The starting design is a 124-residue nanobody against an ABM domain-containing protein from Verrucomicrobiota.

Target sequence: MVNVIVILEIDPARVDEFLEVITFNAAESVKEPGCTRFEVNRQFEQPNLFALSEQYLDQAAMEAHYQTPHFAQWKEKSATGFVLKRWAVKGPVLD

Starting binder: EVQLVESGGGLVQPGGSLTLSCAASGFISSLDPWAWYRQAPGKKRELVAGIGPRGTTIYMDSVKGRFTISRDNAKNSVYLQMNSLRAEDTAVYYCATFRVSWTSSGLRIEYELWGQGTLVTVSS

In silico complex, binder last:
């Protein structure tokens, strides 16, 4: 199992746009045979801070996710500037 | 039970245009997103275009600049204008809508509603 945790600070004026874009990416990602979790969390009391909580069967499944059309769409929309800050941790689930 | 019905498919020459329509037989919330998918022979069903309740559109790279999605909430309908059609656009096209809820644990897809599909064939 490989986990991916992404923390996103979103432009407060564009949160609704972000939510619509990430909704389509999340909906398609959960349909991938190798994606076992794709969740979007909103920080309590900081409504423009979000987490993506993703899990894949293995590294090959995670890499397949990055080759999908819906990931490409997510990247393109996020490049328009609504993501102010991004941190990511990707790796195997440790015993 | 609400059903989605696609129409507007058919045979078209390369470079041609078609407009697909999808209408719901009953109420769909104006807050629910709509999308078009397609399935070519021997391939997986793939997202083509989506439109959110506030009008945010998304397009897969293969159709960007050629296809336009729109919605009419008063008619419970979604449309796909397809221009500059190519042979690789040949597929059964499906409309879908889905309900999303935001919980303290995150995004949840409650259900998806699918149409039966309309065939688009692009052939000279």
């Amino acid at each position: 199992m490989v986990n991916v945790i992404v923390i996103l600070e979103i432009d407060p004026a564009r949160v609704d746009e972000f939510l619509e874009v990430i909704t389509f990416n999340a909906a398609e990602s959960v349909k991938e045979p190798g994606c076992t979790r794709f969740e979007v969390n909103r920080q309590f009391e900081q409504p423009n801070l979000f987490a993506l909580s993703e899990q894949y069967l293995d590294q090959a499944a995670m890499e397949a996710h990055y080759q999908t059309p819906h990931f490409a769409q997510w990247k393109e929309k996020s490049a328009t500037g609504f993501v102010l800050k991004r941190w990511a941790v990707k790796g195997p689930v440790l015993d | 039970e609400v059903q989605l019905v696609e129409s507007g498919g058919g045979l078209v020459q390369p470079g041609g245009s078609l407009t697909l329509s999808c209408a719901a037989s009953g109420f769909i919330s104006s807050l629910d997103p709509w999308a078009w998918y397609r399935q070519a022979p021997g391939k997986k069903r793939e997202l083509v275009a989506g439109i959110g309740p506030r009008g945010t559109t998304i397009y897969m790279d293969s159709v960007k600049g050629r296809f336009t999605i729109s919605r009419d909430n008063a008619k419970n309908s979604v449309y796909l204008q397809m221009n500059s059609l190519r042979a690789e656009d040949t597929a059964v096209y499906y409309c879908a809508t889905f309900r999303v809820s935001w919980t303290s644990s995150g995004l949840r897809i409650e259900y998806e509603l699918w149409g039966q599909g309309t065939l688009v064939t692009v052939s000279s």

Numbering is sequential along each chain. The binder's CDRs gather around the target helix carrying E20, T23, F24 and A27, and CDR3 extends to the strand at target V40. The framework meets target E28, K31 and a second helical stretch around Q73. All structures and outcomes are computed predictions, with no laboratory measurement behind them.

## Design 1: P53F

In CDR2, binder P53 rests against target E20. P53F is predicted to make the binder less potent than the starting design, which remains the reference. F53 adds a backbone hydrogen bond to that glutamate, but binder M60 loses target Q73. Proline's rigidity may help shape this loop.

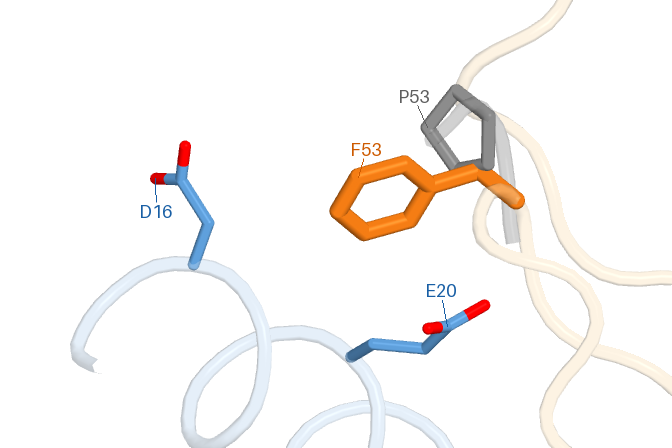
P53F beside target D16 and E20, with the old side chain gray, the new one orange and target residues blue. The close-ups each come from a single predicted structure, whose polar contacts are dashed; the description keeps to bonds found in a majority of the models.

## Design 2: P33F

Binder P33, in CDR1, touches target F24. P33F improves predicted binding, and this design becomes the reference. F33 spans target E20, T23 and F24, although binder M60 again loses target Q73. The larger ring probably covers more of the helix face.

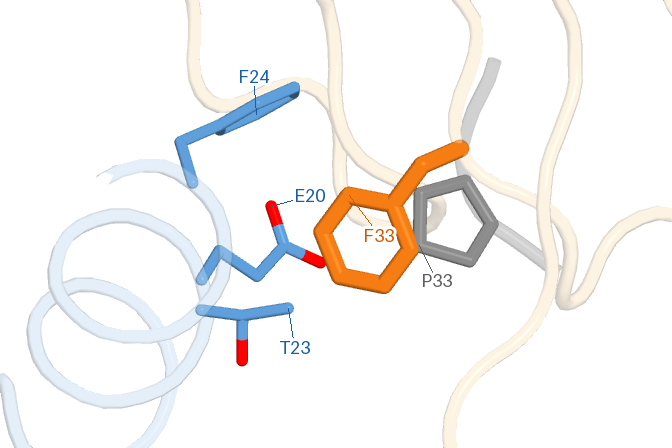
P33F with target E20, T23 and F24.

## Design 3: T56A+L107K

Binder T56 (CDR2) hydrogen-bonds to target E20, while binder L107 (CDR3) lies against target T23 and A26. The pair is mutated, and what follows is a large predicted impairment. No reliable pose emerges, so the likely costs, a lost hydroxyl and a charge on a largely nonpolar patch, remain conjecture.

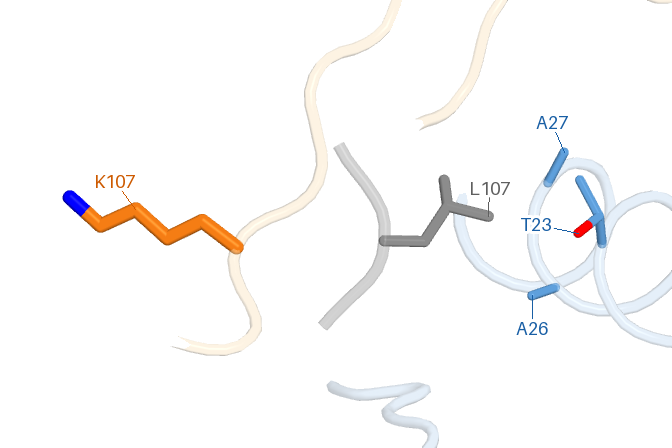
L107K laid onto the reference pose, with target T23, A26 and A27.

## Design 4: G52V+F98W

Binder G52 (CDR2) grazes target E20 and F24, and binder F98 (CDR3) leans on the latter. With G52V+F98W, modelled affinity falls sharply. V52 presses on both target residues and W98 adds target A27, but binder F33 and T56 lose packing against target E20. The added bulk may displace these neighbours.

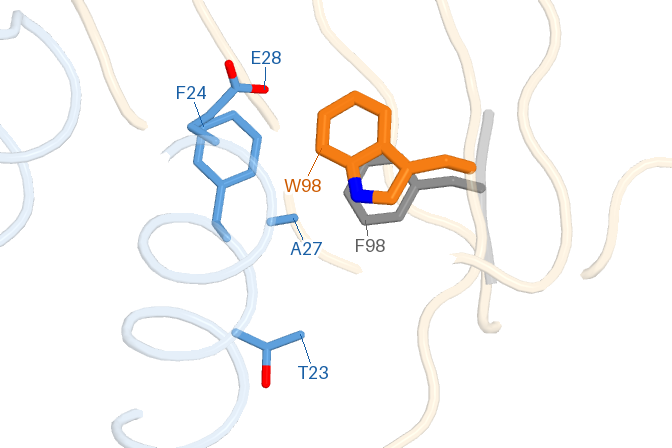
F98W with target T23, F24, A27 and E28.

## Design 5: T56I+S105I

Binder T56 bonds to target E20 through side chain and backbone, and binder S105 (CDR3) skims target E39. T56I+S105I is expected to lower potency relative to the reference. I56 keeps the packing and backbone bond, while I105 stays peripheral. The missing hydroxyl bond is a plausible cause, though it is not isolated.

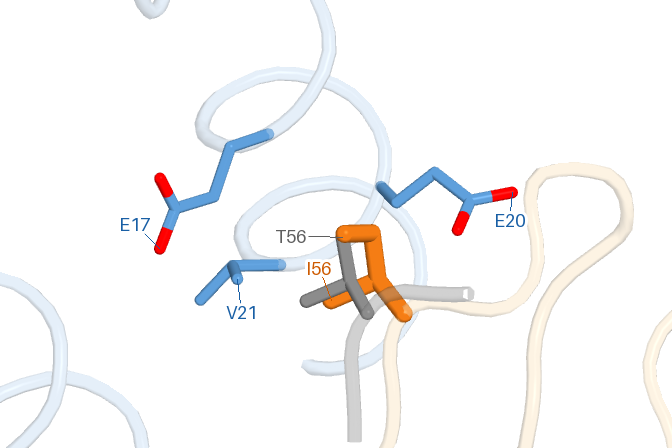
T56I with target E17, E20 and V21.

## Design 6: Y59F+S105D

Binder Y59 (CDR2) makes a backbone hydrogen bond to target Q73, and binder S105 lies near target E39. Y59F+S105D impairs computed binding. The contacts are unchanged and do not explain this, although D105 could be repelled by the nearby glutamate.

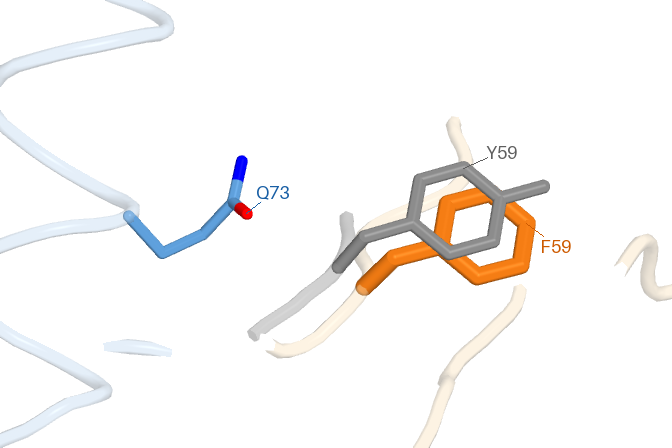
Y59F with target Q73.

## Design 7: S105G

Binder S105, marginal to target E39, is changed to glycine alone. No net effect on binding is predicted, and the reference stands. Binder G106 and L107 gain backbone bonds to target E39 and F38, while contacts with target Q73 and T23 are lost. These shifts may cancel.

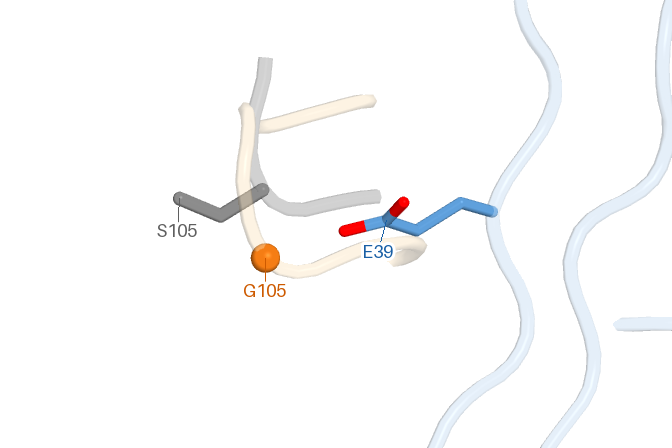
S105G with target E39.

## Design 8: R54L+L107D

Binder R54 (CDR2) forms a salt bridge with target D16, and binder L107 covers target T23 and A26. With R54L+L107D, predicted affinity drops steeply. The binder cannot be placed with confidence. Removing a cation beside acidic residues and burying a carboxylate could each contribute.

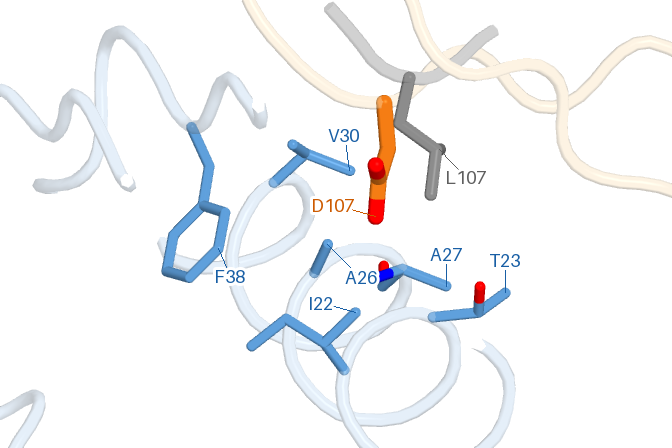
L107D laid onto the reference pose, with target I22, T23, A26, A27, V30 and F38.

## Design 9: W102L

In CDR3, binder W102 sits against target I22, T23 and V40. W102L is predicted to render the binder less potent. L102 makes no persistent target contact, suggesting that leucine is too short to bridge helix and strand.

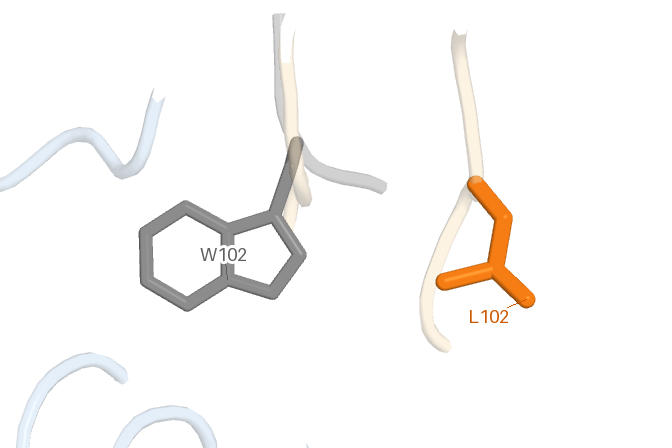
W102L, with the reference binder laid onto the new pose and no target residue near enough to draw.

## Design 10: P53N+I58D

Binder P53 and I58, both in CDR2, contact target E20 and F24, respectively. P53N+I58D severely impairs modelled binding. There is no trustworthy pose to interpret, but aspartate is probably a poor partner for a phenyl ring, and losing proline may loosen the loop.

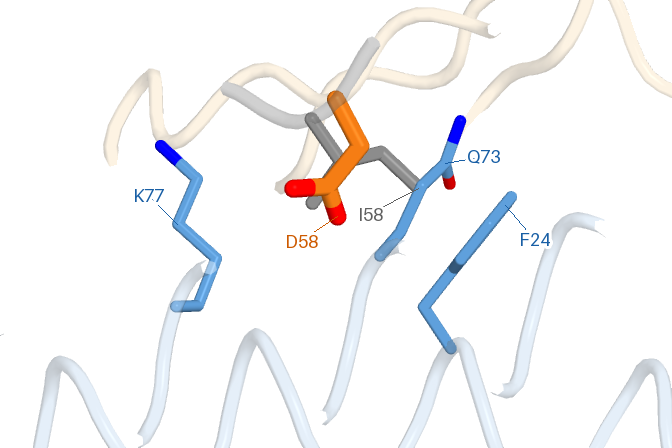
I58D with target F24, Q73 and K77.

## Design 11: I58Y+E112W

Binder I58 touches target F24, and binder E112 (CDR3) forms a salt bridge with target K31. Both become aromatic, and the predicted result is impairment. Y58 adds target H70 and Q73, and W112 lies on target A27 and K31. Binder K64 and V100 lose packing, however, so the larger rings may shift the overall fit.

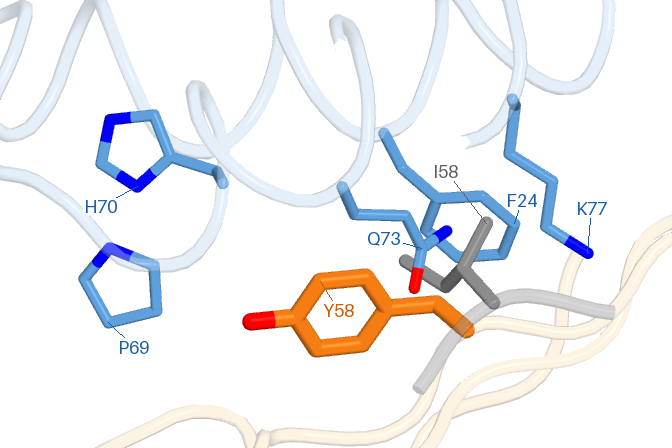
I58Y with target F24, P69, H70, Q73 and K77.

## Design 12: V100N

Binder V100 (CDR3) rests on target T23. With V100N, computed affinity holds about level, and the reference is kept. N100 retains the packing and hydrogen-bonds to the threonine, perhaps just repaying the cost of stripping water from its amide.

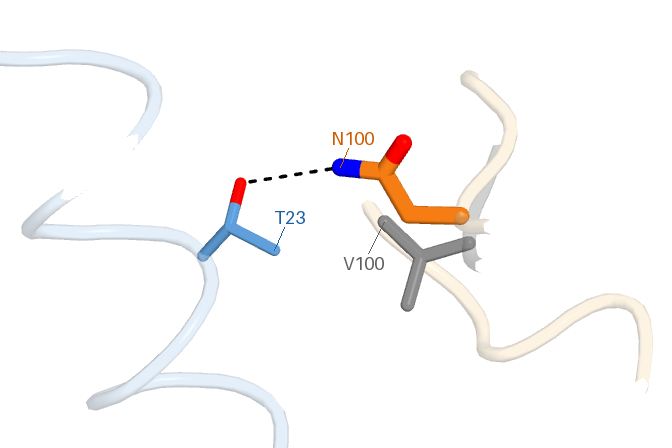
V100N with target T23.

## Design 13: G50Y+P53G

In CDR2, binder G50 only brushes target F24, while binder P53 contacts target E20. G50Y+P53G is expected to leave the binder far less potent. Y50 engages target F24 and E28, and G53 makes a backbone bond to target E20, but binder F33 and Y37 lose packing on the helix. Crowding, a looser loop or both may be responsible.

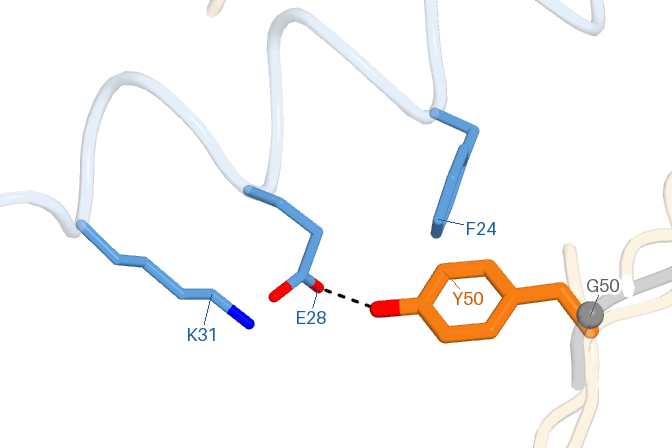
G50Y with target F24, E28 and K31.

## Design 14: Y59T+L107H

Binder Y59 bonds through its backbone to target Q73, and binder L107 meets target T23 and A26. Y59T+L107H improves predicted binding and gives the new reference. T59 only grazes target Q73, as H107 does target A26 and V40, while binder M60 regains target Q73. These contacts do not clearly explain the gain, and neither mutation can be credited alone.

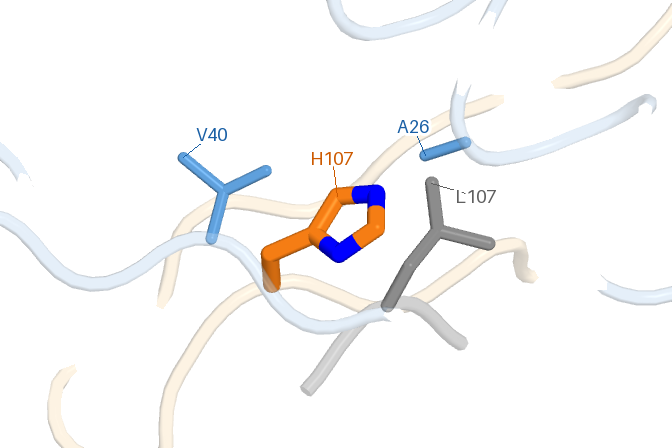
L107H with target A26 and V40, the earlier binder laid onto the new pose.

## Design 15: R54K+E112W

Binder R54 pairs with target D16 and contacts target E20, while binder E112 now scarcely reaches target K31. R54K+E112W brings a predicted enhancement, and this design becomes the reference. K54 preserves the arginine's interactions, W112 covers target A27 and K31, and binder M60 gains target H70. The added nonpolar packing may help, which would point to I58Y as the liability in design 11, but neither design isolates E112W.

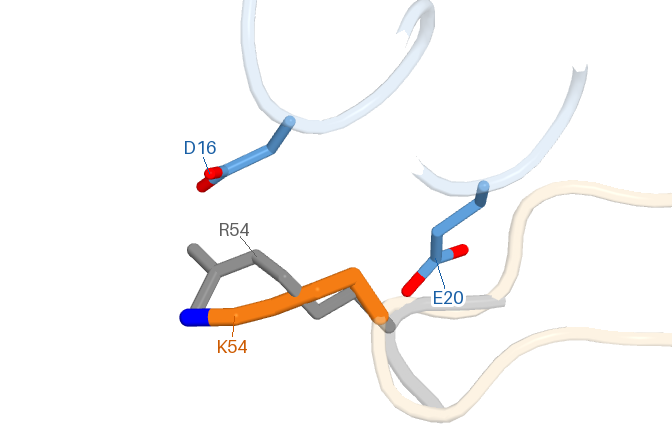
R54K with target D16 and E20.

## Design 16: A35D+I51V

Binder A35 (CDR1) and I51 (CDR2) both lie at the fringe of target F24. With A35D+I51V, modelled affinity falls. V51 remains marginal, whereas D35 sits close to target E28, making charge repulsion the likelier cause.

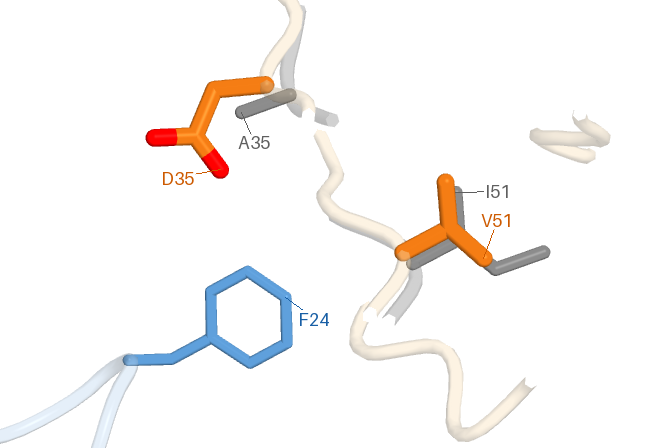
A35D+I51V with target F24.

## What the predictions favor

The best design is design 15, which carries P33F+R54K+Y59T+L107H+E112W. It is predicted to bind far better than the start, with a confidently modelled interface.

Final binder: EVQLVESGGGLVQPGGSLTLSCAASGFISSLDFWAWYRQAPGKKRELVAGIGPKGTTITMDSVKGRFTISRDNAKNSVYLQMNSLRAEDTAVYYCATFRVSWTSSGHRIEYWLWGQGTLVTVSS

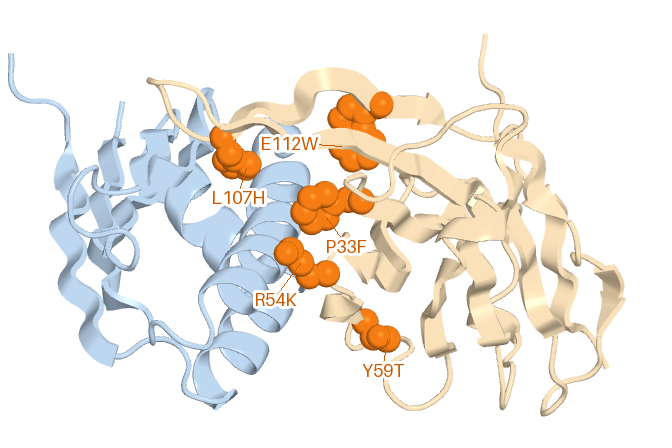
The final complex, with the target pale blue, the binder pale orange and side chains that differ from the start as orange spheres.

The predictions favor broad nonpolar cover of the target helix. Binder F33, I58 and F98 surround target F24, binder I109 and W112 cover target A27, and binder W102 reaches target L19 and V40. Single mutations support large aromatic side chains at positions 33 and 102, and proline over phenylalanine at 53.

Polar contacts frame this core. The favored design keeps a cation at binder position 54 for target D16 and a hydroxyl at binder position 56 for target E20. Binder Y37 bonds to target E28 and K31, and binder K64 to target E76, though neither position is varied. The binder tolerates asparagine at 100 and glycine at 105.

The changes to avoid are inferred mostly from paired mutations and are less certain. In the binder, they are bulk at G50 or G52, aspartate at 35, 58 or 105, tyrosine at 58, and a full charge at 107, where leucine or histidine fits. Added contacts appear to help most when they leave the existing grip on target E20 and F24 intact.